Designing an antibody Fv against a Streptomyces PASTA domain-containing protein

Target sequence: MAEVSPGVGKQVGTGDTVTLTLSKGPVMVEVPDVVGESVDEATRRLEAAGFEVEEDRGILGFFADEVKGQSVDGGDTAPKGSKITIEIG

Starting Fv, numbered sequentially along each chain: VH: EVKLVESGGGLVQPGGSLRLACATSGFNFGLKEFSWVRQPPGKALEWLGFIRQKKQGETTEYSASVKGRFTISRDNSQSSLYLQMNTLRAEDSATYYCARVRVFYGDLFVYWGQGTLVTVSA VL: DIVMTQSPSSLAVSAGEKVTMNCKSSQSLFDSDKGKNALAWYQQKPGQSPKLLIYWASTRDSGVPDRFTGSGSGTDFALTISSVQAEDLAVYYCKQSLSGQTFGGGTKLEIK

Backbone model:
């Protein structure tokens, strides 16, 4: 029954399989690839795509300005409005 | 669905060469880093090296055990990763895995292929 | 190079029991720049490829059951399974990522 998502203009299944509707599923958005970018540019791009950004500088990363990693890989999807952590170092 | 499939394993003589391939699908290959990891029969996993994504210059790093003998490369147009193995030795006999890497405080090997077996013997 | 030593090499328990397996590194895995221990745990079930369970010593990867708990810091780390289930039959590997990548020798968990 778990055929087609109703949100894409296709038919819907039975009521008990409408887990997508009650399970509405969040809007999934592609995460920008920000590794290697400055913190300001990475933040701007991630926020423009609809994500909340958390900086993690560790103990000694106070002066760093380069994104070394991100909690969701660039090109993957994550729920709109969700938090993406960028590793600065 | 993320998929990685290794191929090219087989029997090879000591001193020989073999090229493994890792065909991928279900994601944007050019935006991802990859690693090769091997596992001799009945033994532990051993990391071999990795290759960075396109915008990071596709640079490579290798473990000491294979540096100078193995070369990792990628073809972004074919969404494929390669391991060129030269000067093979009996101790290189193993199942070889490719893995997609999440770069987030070190390398996390999140998606793996099924492996391809390499046997080095006379 | 950083040497990773796992113990025990194997153990067998009944379903529902708590198990703890250990991983020791030859030098501290604490990355002072990041404030994280560069230690991950992987599960490899028979005939399957490894699967990431835990990273940063204690953070579960998405979809990993909460019966799996990683702990420790510096040079001494542990993986605890609070109530072992039949599907937990596997070899468990720790891996350091502070300098290159090094797997431990593995701990084989058998159920029964």
């Amino acid at each position: 029954m778990a055929e087609v998502s109703p949100g894409v203009g296709k038919q819907v299944g039975t009521g008990d399989t409408v887990t997508l509707t009650l399970s509405k599923g969040p809007v999934m958005v592609e995460v920008p690839d920000v590794v290697g970018e400055s913190v300001d540019e990475a933040t701007r791009r991630l926020e423009a795509a609809g994500f909340e950004v958390e900086e993690d500088r560790g103990i000694l990363g106070f002066f760093a300005d380069e994104v070394k990693g991100q909690s969701v890989d660039g090109g993957d999807t994550a729920p709109k409005g969700s938090k993406i952590t960028i590793e600065i170092g | 669905e993320v998929k990685l499939v290794e191929s090219g394993g087989g029997l090879v003589q000591p001193g020989g060469s073999l090229r493994l391939a890792c065909a991928t699908s279900g994601f944007n290959f050019g935006l991802k880093e990859f690693s090769w990891v091997r596992q001799p029969p009945g033994k532990a996993l051993e990391w071999l090296g990795f290759i960075r994504q396109k915008k990071q210059g596709e640079t490579t790093e290798y473990s000491a055990s294979v540096k100078g003998r193995f070369t990792i490369s990628r073809d972004n147009s074919q969404s494929s990763l390669y391991l060129q193995m030269n000067t093979l030795r009996a101790e290189d006999s193993a199942t070889y895995y490719c893995a997609r890497v999440r770069v987030f405080y070190g390398d996390l090997f999140v998606y793996w292929g099924q492996g391809t077996l390499v046997t080095v013997s006379a | 190079d950083i040497v990773m030593t796992q113990s025990p090499s194997s153990l067998a328990v009944s379903a529902g029991e708590k198990v703890t397996m250990n991983c020791k590194s030859s030098q501290s895995l604490f990355d002072s720049d990041k404030g994280k221990n560069a230690l991950a745990w992987y599960q490899q079930k028979p005939g399957q490829s490894p699967k990431l369970l835990i990273y940063w010593a204690s953070t579960r990867d998405s979809g990993v059951p909460d019966r799996f708990t990683g702990s420790g810091s510096g040079t001494d780390f542990a993986l605890t399974i609070s109530s072992v289930q039949a599907e937990d039959l596997a070899v468990y590997y720790c891996k350091q990522s502070l300098s290159g990548q090094t797997f431990g020798g593995g701990t084989k968990l058998e159920i029964k």

All structures, and all gains and losses in binding, are computational estimates rather than measurements.

1. The binder bearing heavy-chain R102N and F104N and light-chain D33F is predicted to engage the target far less tightly than the starting design, which remains the template. Originally, Arg102 rests on target Asp73, Phe104 covers target Gln70, Ser71 and Thr85, and light-chain Asp33 contacts target Ile59 and Leu60. The candidate cannot be placed reliably, so the damage is hard to assign.

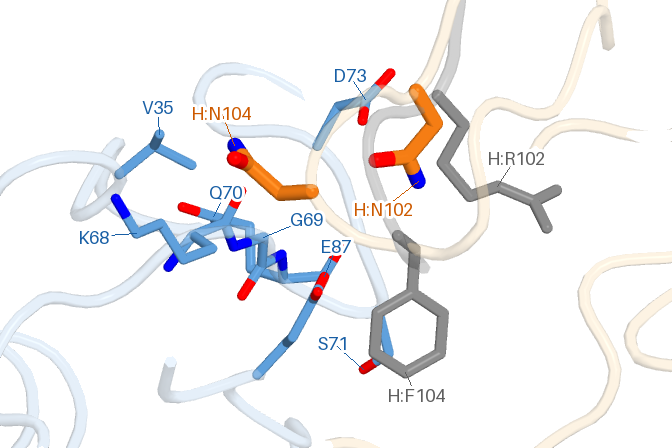
Heavy-chain F104N and R102N overlaid on the template's pose near target Gln70, Ser71 and Asp73, with old side chains gray, new ones orange and target residues blue. Dashes in these pictures mark polar contacts in a single prediction; the description keeps to bonds found in a majority of the models.

2. Between the template and a candidate with heavy-chain R102E and light-chain K34R, the better predicted binder is the template. Again, no dependable pose emerges. Glu102 would bring negative charge toward target Asp73, and Arg34 replaces a lysine paired with target Glu87; either could hurt.

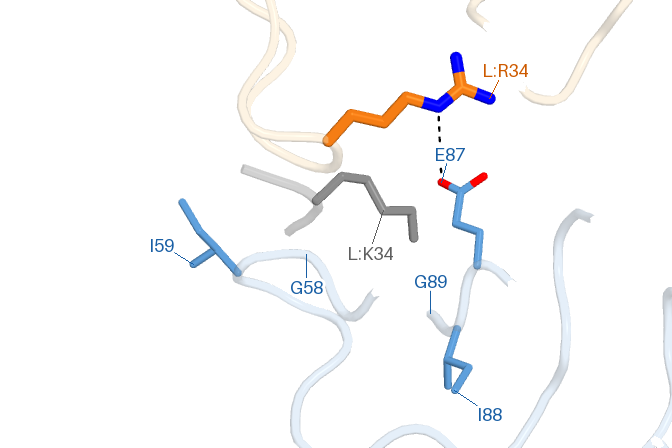
Light-chain K34R with target Ile59 and Glu87.

3. When heavy-chain K32M is introduced, predicted binding improves, and this candidate becomes the template. In CDR-H1, Lys32 forms a salt bridge with target Asp76 and a hydrogen bond to the target Gly74 backbone. Methionine gives up both, keeps the packing on target Asp73 and adds Gly75. Nonpolar contact with this exposed backbone may be worth more than a charge pair that has to compete with water.

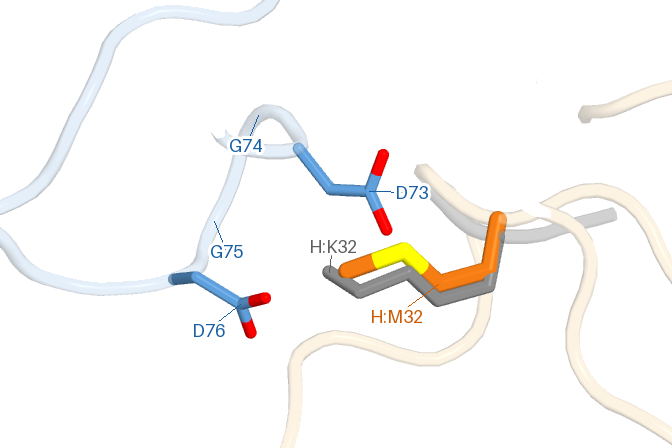
Heavy-chain K32M beside target Asp73, Gly74, Gly75 and Asp76.

4. After heavy-chain Q53R and R102K, the binder shows a predicted gain in affinity, and both changes are kept. In CDR-H2, Arg53 turns a hydrogen bond with target Asp33 into a salt bridge, a plausible benefit. Lys102 only grazes target Asp73 and Asp76, whereas arginine lay against Asp73. Heavy-chain Tyr105 also trades its bonds to target Asp56 and Glu87 for packing on Ser71 and a hydrogen bond to its backbone, so the cause is not isolated.

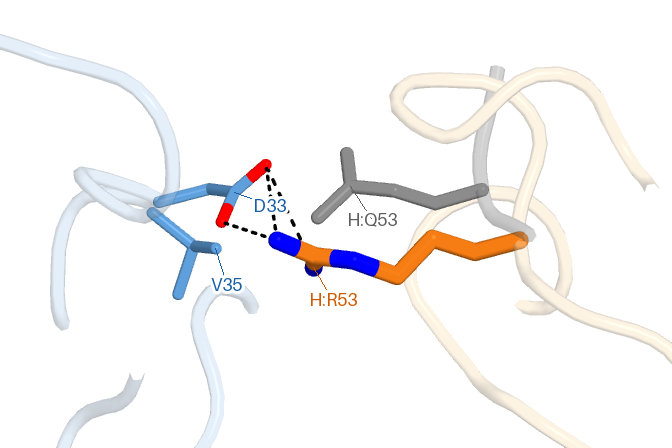
Heavy-chain Q53R with target Asp33 and Val35.

5. Carrying heavy-chain N28P and Q56F and light-chain D33N, the binder is expected to attach more firmly, making this the new template. Pro28 meets target Gly75, where asparagine had no lasting contact, and Phe56 lies against target Val35, which glutamine by now only brushes. Light-chain Asn33 stays peripheral, near target Gly58 to Leu60. Heavy-chain Met32 settles on target Gly75 and leaves Asp73, while heavy-chain Leu31 leaves target Asp33. The added nonpolar packing may help, though the three changes share the credit.

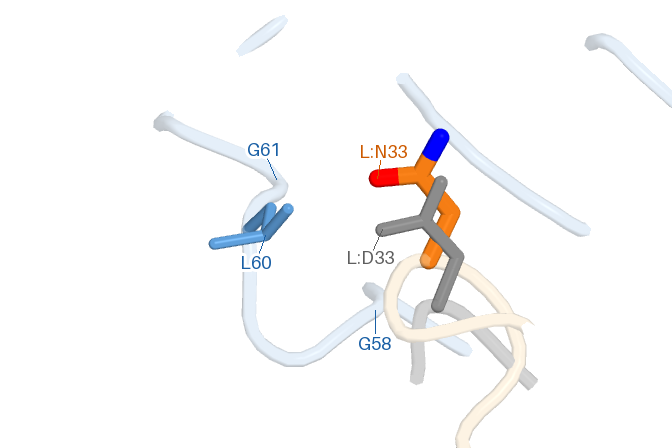
Light-chain D33N near target Gly58, Leu60 and Gly61.

6. The candidate bearing heavy-chain K55A, F56R and F104W is predicted to engage the target much less tightly than the template. Lys55 pairs with target Asp33 and hydrogen-bonds to the backbone of Asp33 and Val35; alanine does neither. Arg56 loses the packing on target Val35, and the pose shifts. Trp104 covers the same target residues as phenylalanine, so the CDR-H2 losses are the likelier cause.

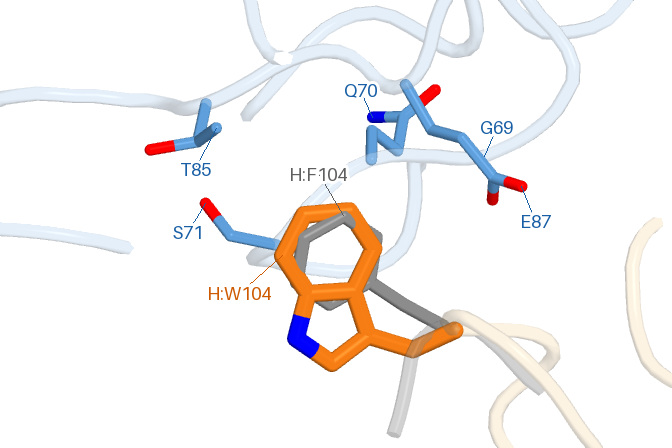
Heavy-chain F104W with target Gly69, Gln70, Ser71, Thr85 and Glu87.

7. Of the template and its heavy-chain L31F variant, the template is predicted to bind better. Leu31 touches only target Gly74, while phenylalanine also reaches Asp33 and Gly75. The contacts do not explain the loss, but show that touching more of the target need not help.

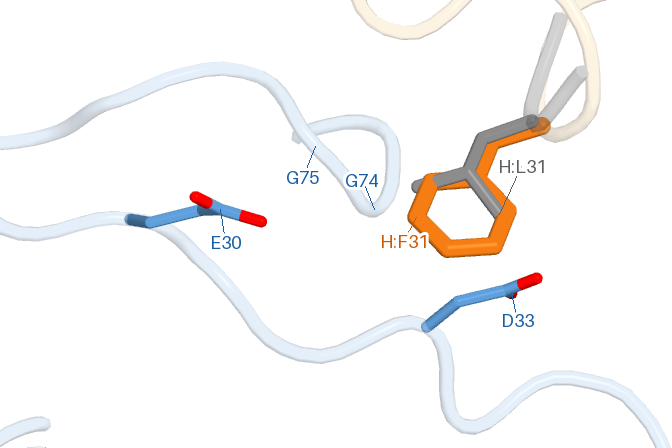
Heavy-chain L31F among target Glu30, Asp33, Gly74 and Gly75.

8. When heavy-chain P28Y goes into the template, predicted binding weakens. Tyrosine keeps the contact with target Gly75 and adds Glu30, but heavy-chain Lys55 no longer packs against target Asp33. Proline's compact, rigid ring may hold CDR-H1 in a more suitable shape.

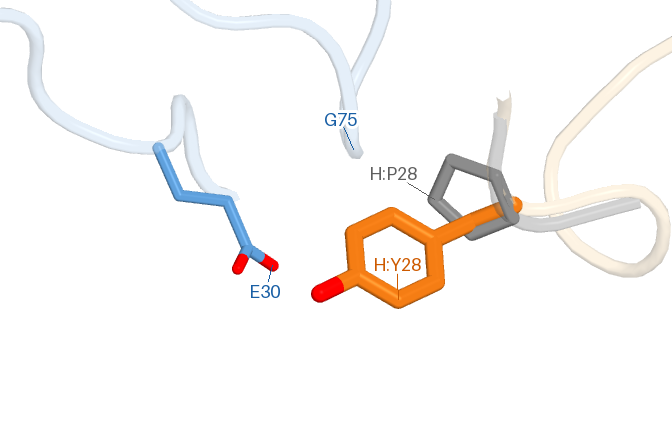
Heavy-chain P28Y with target Glu30 and Gly75.

9. After heavy-chain L31V and F104S, the binder shows a large predicted loss in affinity. Val31 contacts target Asp33 instead of Gly74. In CDR-H3, Phe104 spans target Gly69, Gln70, Ser71, Thr85 and Glu87; serine reaches only the first two, adding a hydrogen bond to the Gln70 backbone. Heavy-chain Tyr105 also loses its bond to target Ser71. Removing a broad ring from these strands probably costs more than a small polar group can repay, though L31V may contribute.

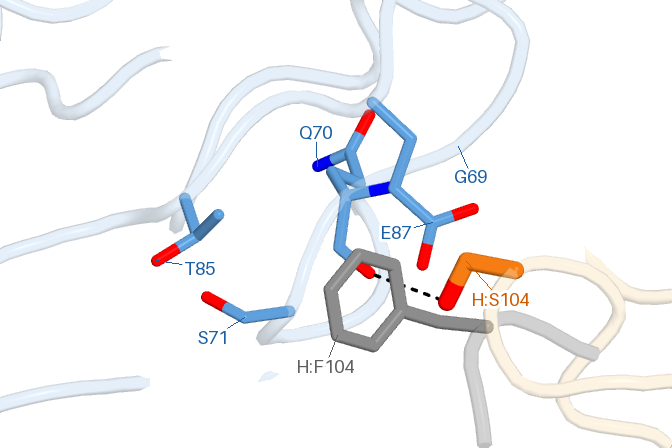
Heavy-chain F104S with target Gly69, Gln70, Ser71, Thr85 and Glu87.

10. Carrying heavy-chain M32A and R53K, the binder is expected to attach less firmly. Lys53 preserves the salt bridge to target Asp33, but Ala32 falls short of target Gly75, and heavy-chain Leu31 slips from target Gly74 to Asp33. Lost CDR-H1 packing is a reasonable suspect, although lysine may also be a poorer partner than arginine.

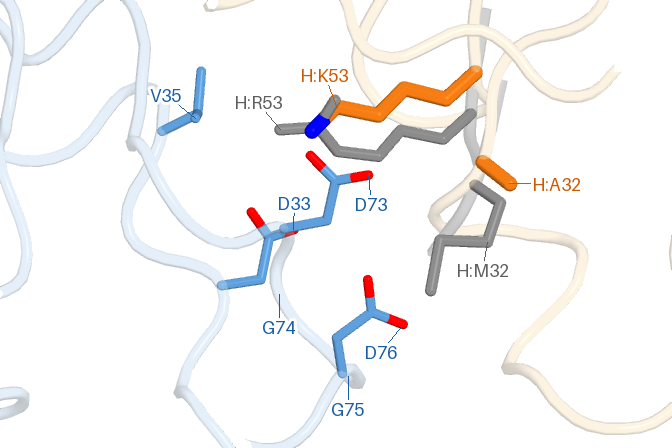
Heavy-chain R53K and M32A with target Asp33, Val35 and Asp73 to Asp76.

11. The binder bearing heavy-chain R100M and F104R is predicted to engage the target far less tightly than the template, and has no trustworthy pose. Methionine cannot reproduce Arg100's salt bridges to target Asp73 and Asp76, and a flexible, charged arginine replaces the Phe104 ring. Either change could undermine the CDR-H3 grip.

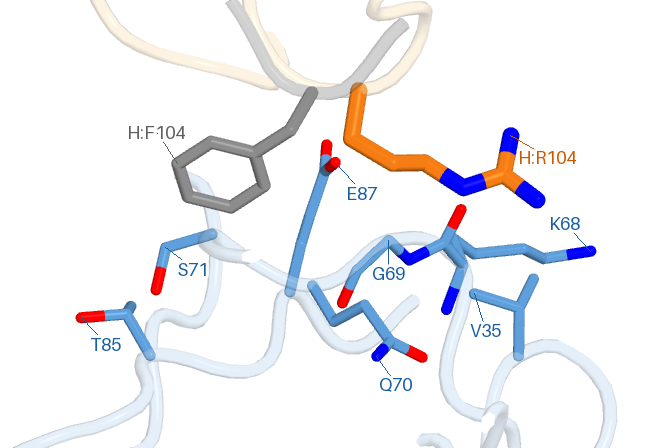
Heavy-chain F104R overlaid on the template's pose near target Gln70, Ser71, Thr85 and Glu87.

12. Between the template and a candidate with heavy-chain F56L and Y105L, the template is the better predicted binder by a wide margin. Leu56 still sits on target Val35, but Leu105 loses both the packing and the backbone hydrogen bond that tyrosine makes with target Ser71. That points toward position 105, without clearing F56L. A new salt bridge from heavy-chain Lys55 to target Glu37 does not compensate.

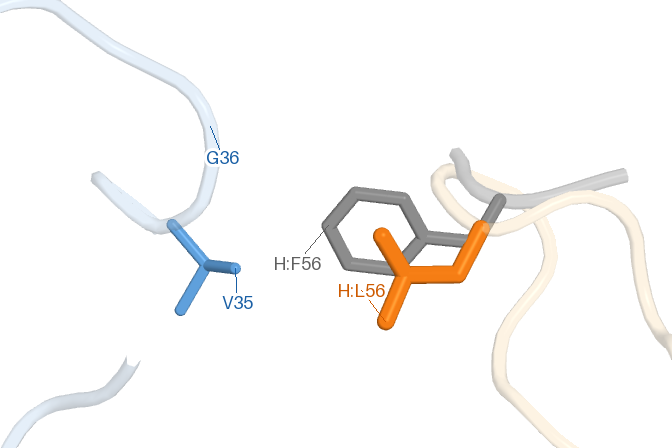
Heavy-chain F56L beside target Val35 and Gly36.

13. When heavy-chain K55H and R100N and light-chain N33L are introduced, predicted binding is greatly weakened. The model cannot settle on a pose. Light-chain Asn33 hardly meets the target, whereas Lys55 pairs with target Asp33 and Arg100 with target Asp73 and Asp76. Replacing both with shorter, largely uncharged residues probably removes two anchors at once.

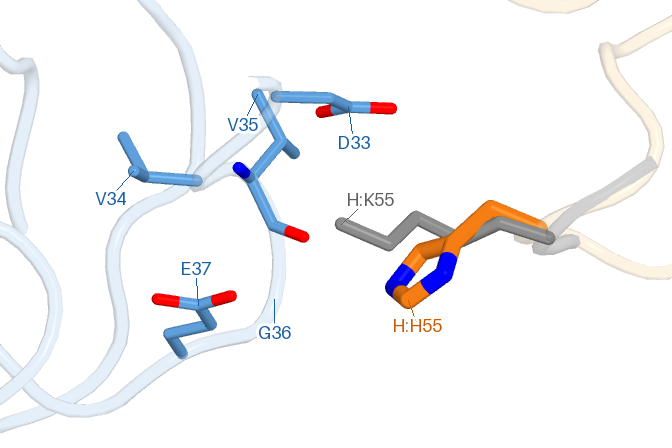
Heavy-chain K55H overlaid on the template's pose near target Asp33 to Glu37.

14. After heavy-chain K55F and light-chain S32V, the binder shows a predicted loss in affinity. Phe55 lies on target Val35 and Gly36 but cannot supply lysine's salt bridge or backbone hydrogen bonds, and the CDR-H1 contacts rearrange. Light-chain Val32 merely skims target Ile59, as serine does, so the lost lysine is the likelier explanation.

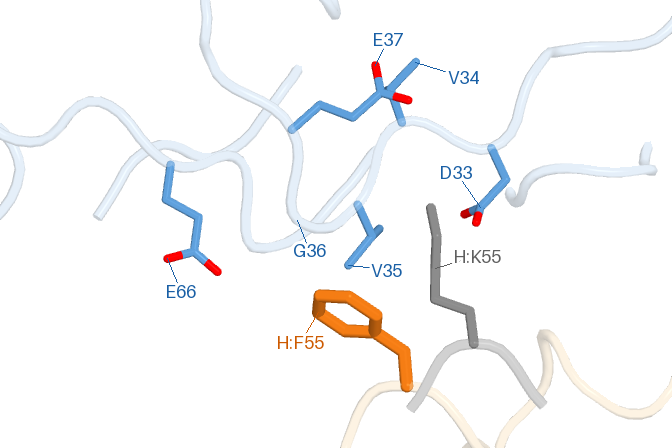
Heavy-chain K55F with target Asp33 to Glu37 and Glu66.

15. Carrying heavy-chain L108I and light-chain Q101N, the binder is expected to attach more firmly, and both changes enter the template. These positions, in CDR-H3 and CDR-L3, make no sustained target contact before or after. The contacts offer no explanation, though an indirect effect on loop shape is possible.

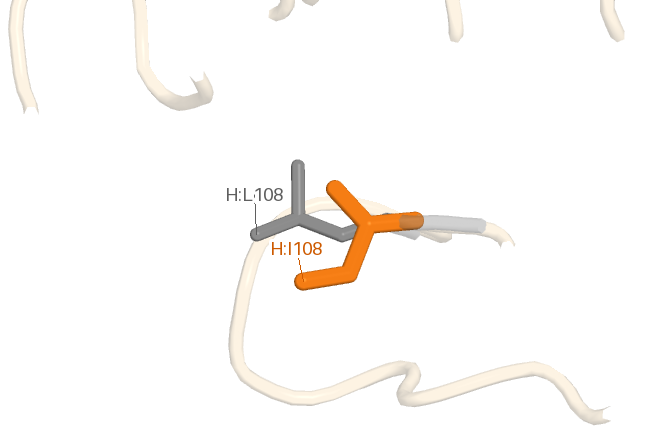
Heavy-chain L108I, with no target residue close enough to be drawn.

16. The binder bearing heavy-chain K55R is predicted to engage the target less tightly than the template. Arginine keeps the hydrogen bond to the target Val35 backbone and packs on Val35 and Gly36, but loses every contact with target Asp33. Positive charge alone is evidently insufficient: lysine's compact amino group seems better suited to reaching the carboxylate and both backbone sites together.

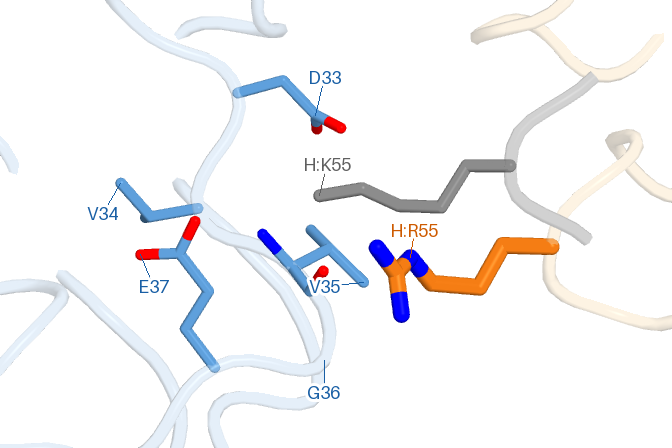
Heavy-chain K55R with target Asp33 to Glu37.

The best design overall is candidate 15, with a confidently modelled interface and far better predicted binding than the start. It carries heavy-chain N28P, K32M, Q53R, Q56F, R102K and L108I, plus light-chain D33N and Q101N.

Final sequence: VH: EVKLVESGGGLVQPGGSLRLACATSGFPFGLMEFSWVRQPPGKALEWLGFIRRKKFGETTEYSASVKGRFTISRDNSQSSLYLQMNTLRAEDSATYYCARVKVFYGDIFVYWGQGTLVTVSA VL: DIVMTQSPSSLAVSAGEKVTMNCKSSQSLFDSNKGKNALAWYQQKPGQSPKLLIYWASTRDSGVPDRFTGSGSGTDFALTISSVQAEDLAVYYCKQSLSGNTFGGGTKLEIK

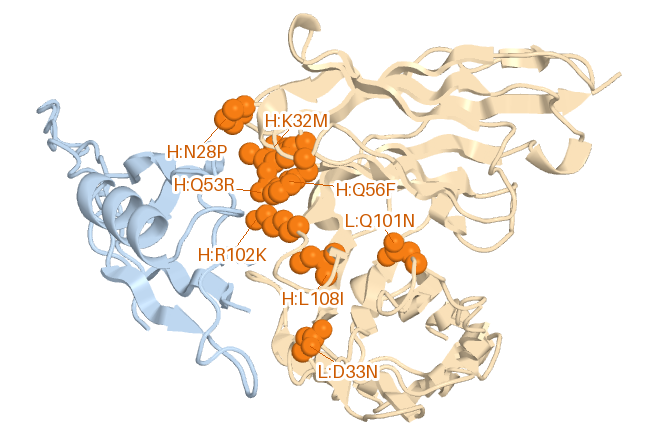
The final complex, with the target pale blue, the binder pale orange and side chains that differ from the start as orange spheres.

Against this target, the predictions favor well-placed positive charges flanked by packing residues. Heavy-chain Arg53 and Lys55 meet target Asp33, heavy-chain Arg100 meets target Asp73 and Asp76, and light-chain Lys34 meets target Glu87. The case for Lys55 is clearest, since even arginine does worse there; the others were only changed in combination.

For packing, they favor heavy-chain Phe104 across target Gly69 to Ser71 and Thr85, Tyr105 at target Ser71, and a hydrophobic residue such as Phe56 on target Val35. Target Gly74 and Gly75 suit the moderately sized nonpolar side chains of heavy-chain Pro28, Leu31 and Met32, with methionine preferred to lysine despite the acids nearby.

In the heavy chain, the predictions argue against aromatic bulk at 28 or 31 and against replacing Lys55. More tentatively, they disfavor an acid at 102, a neutral residue at 100, and losing the ring at 104 or 105.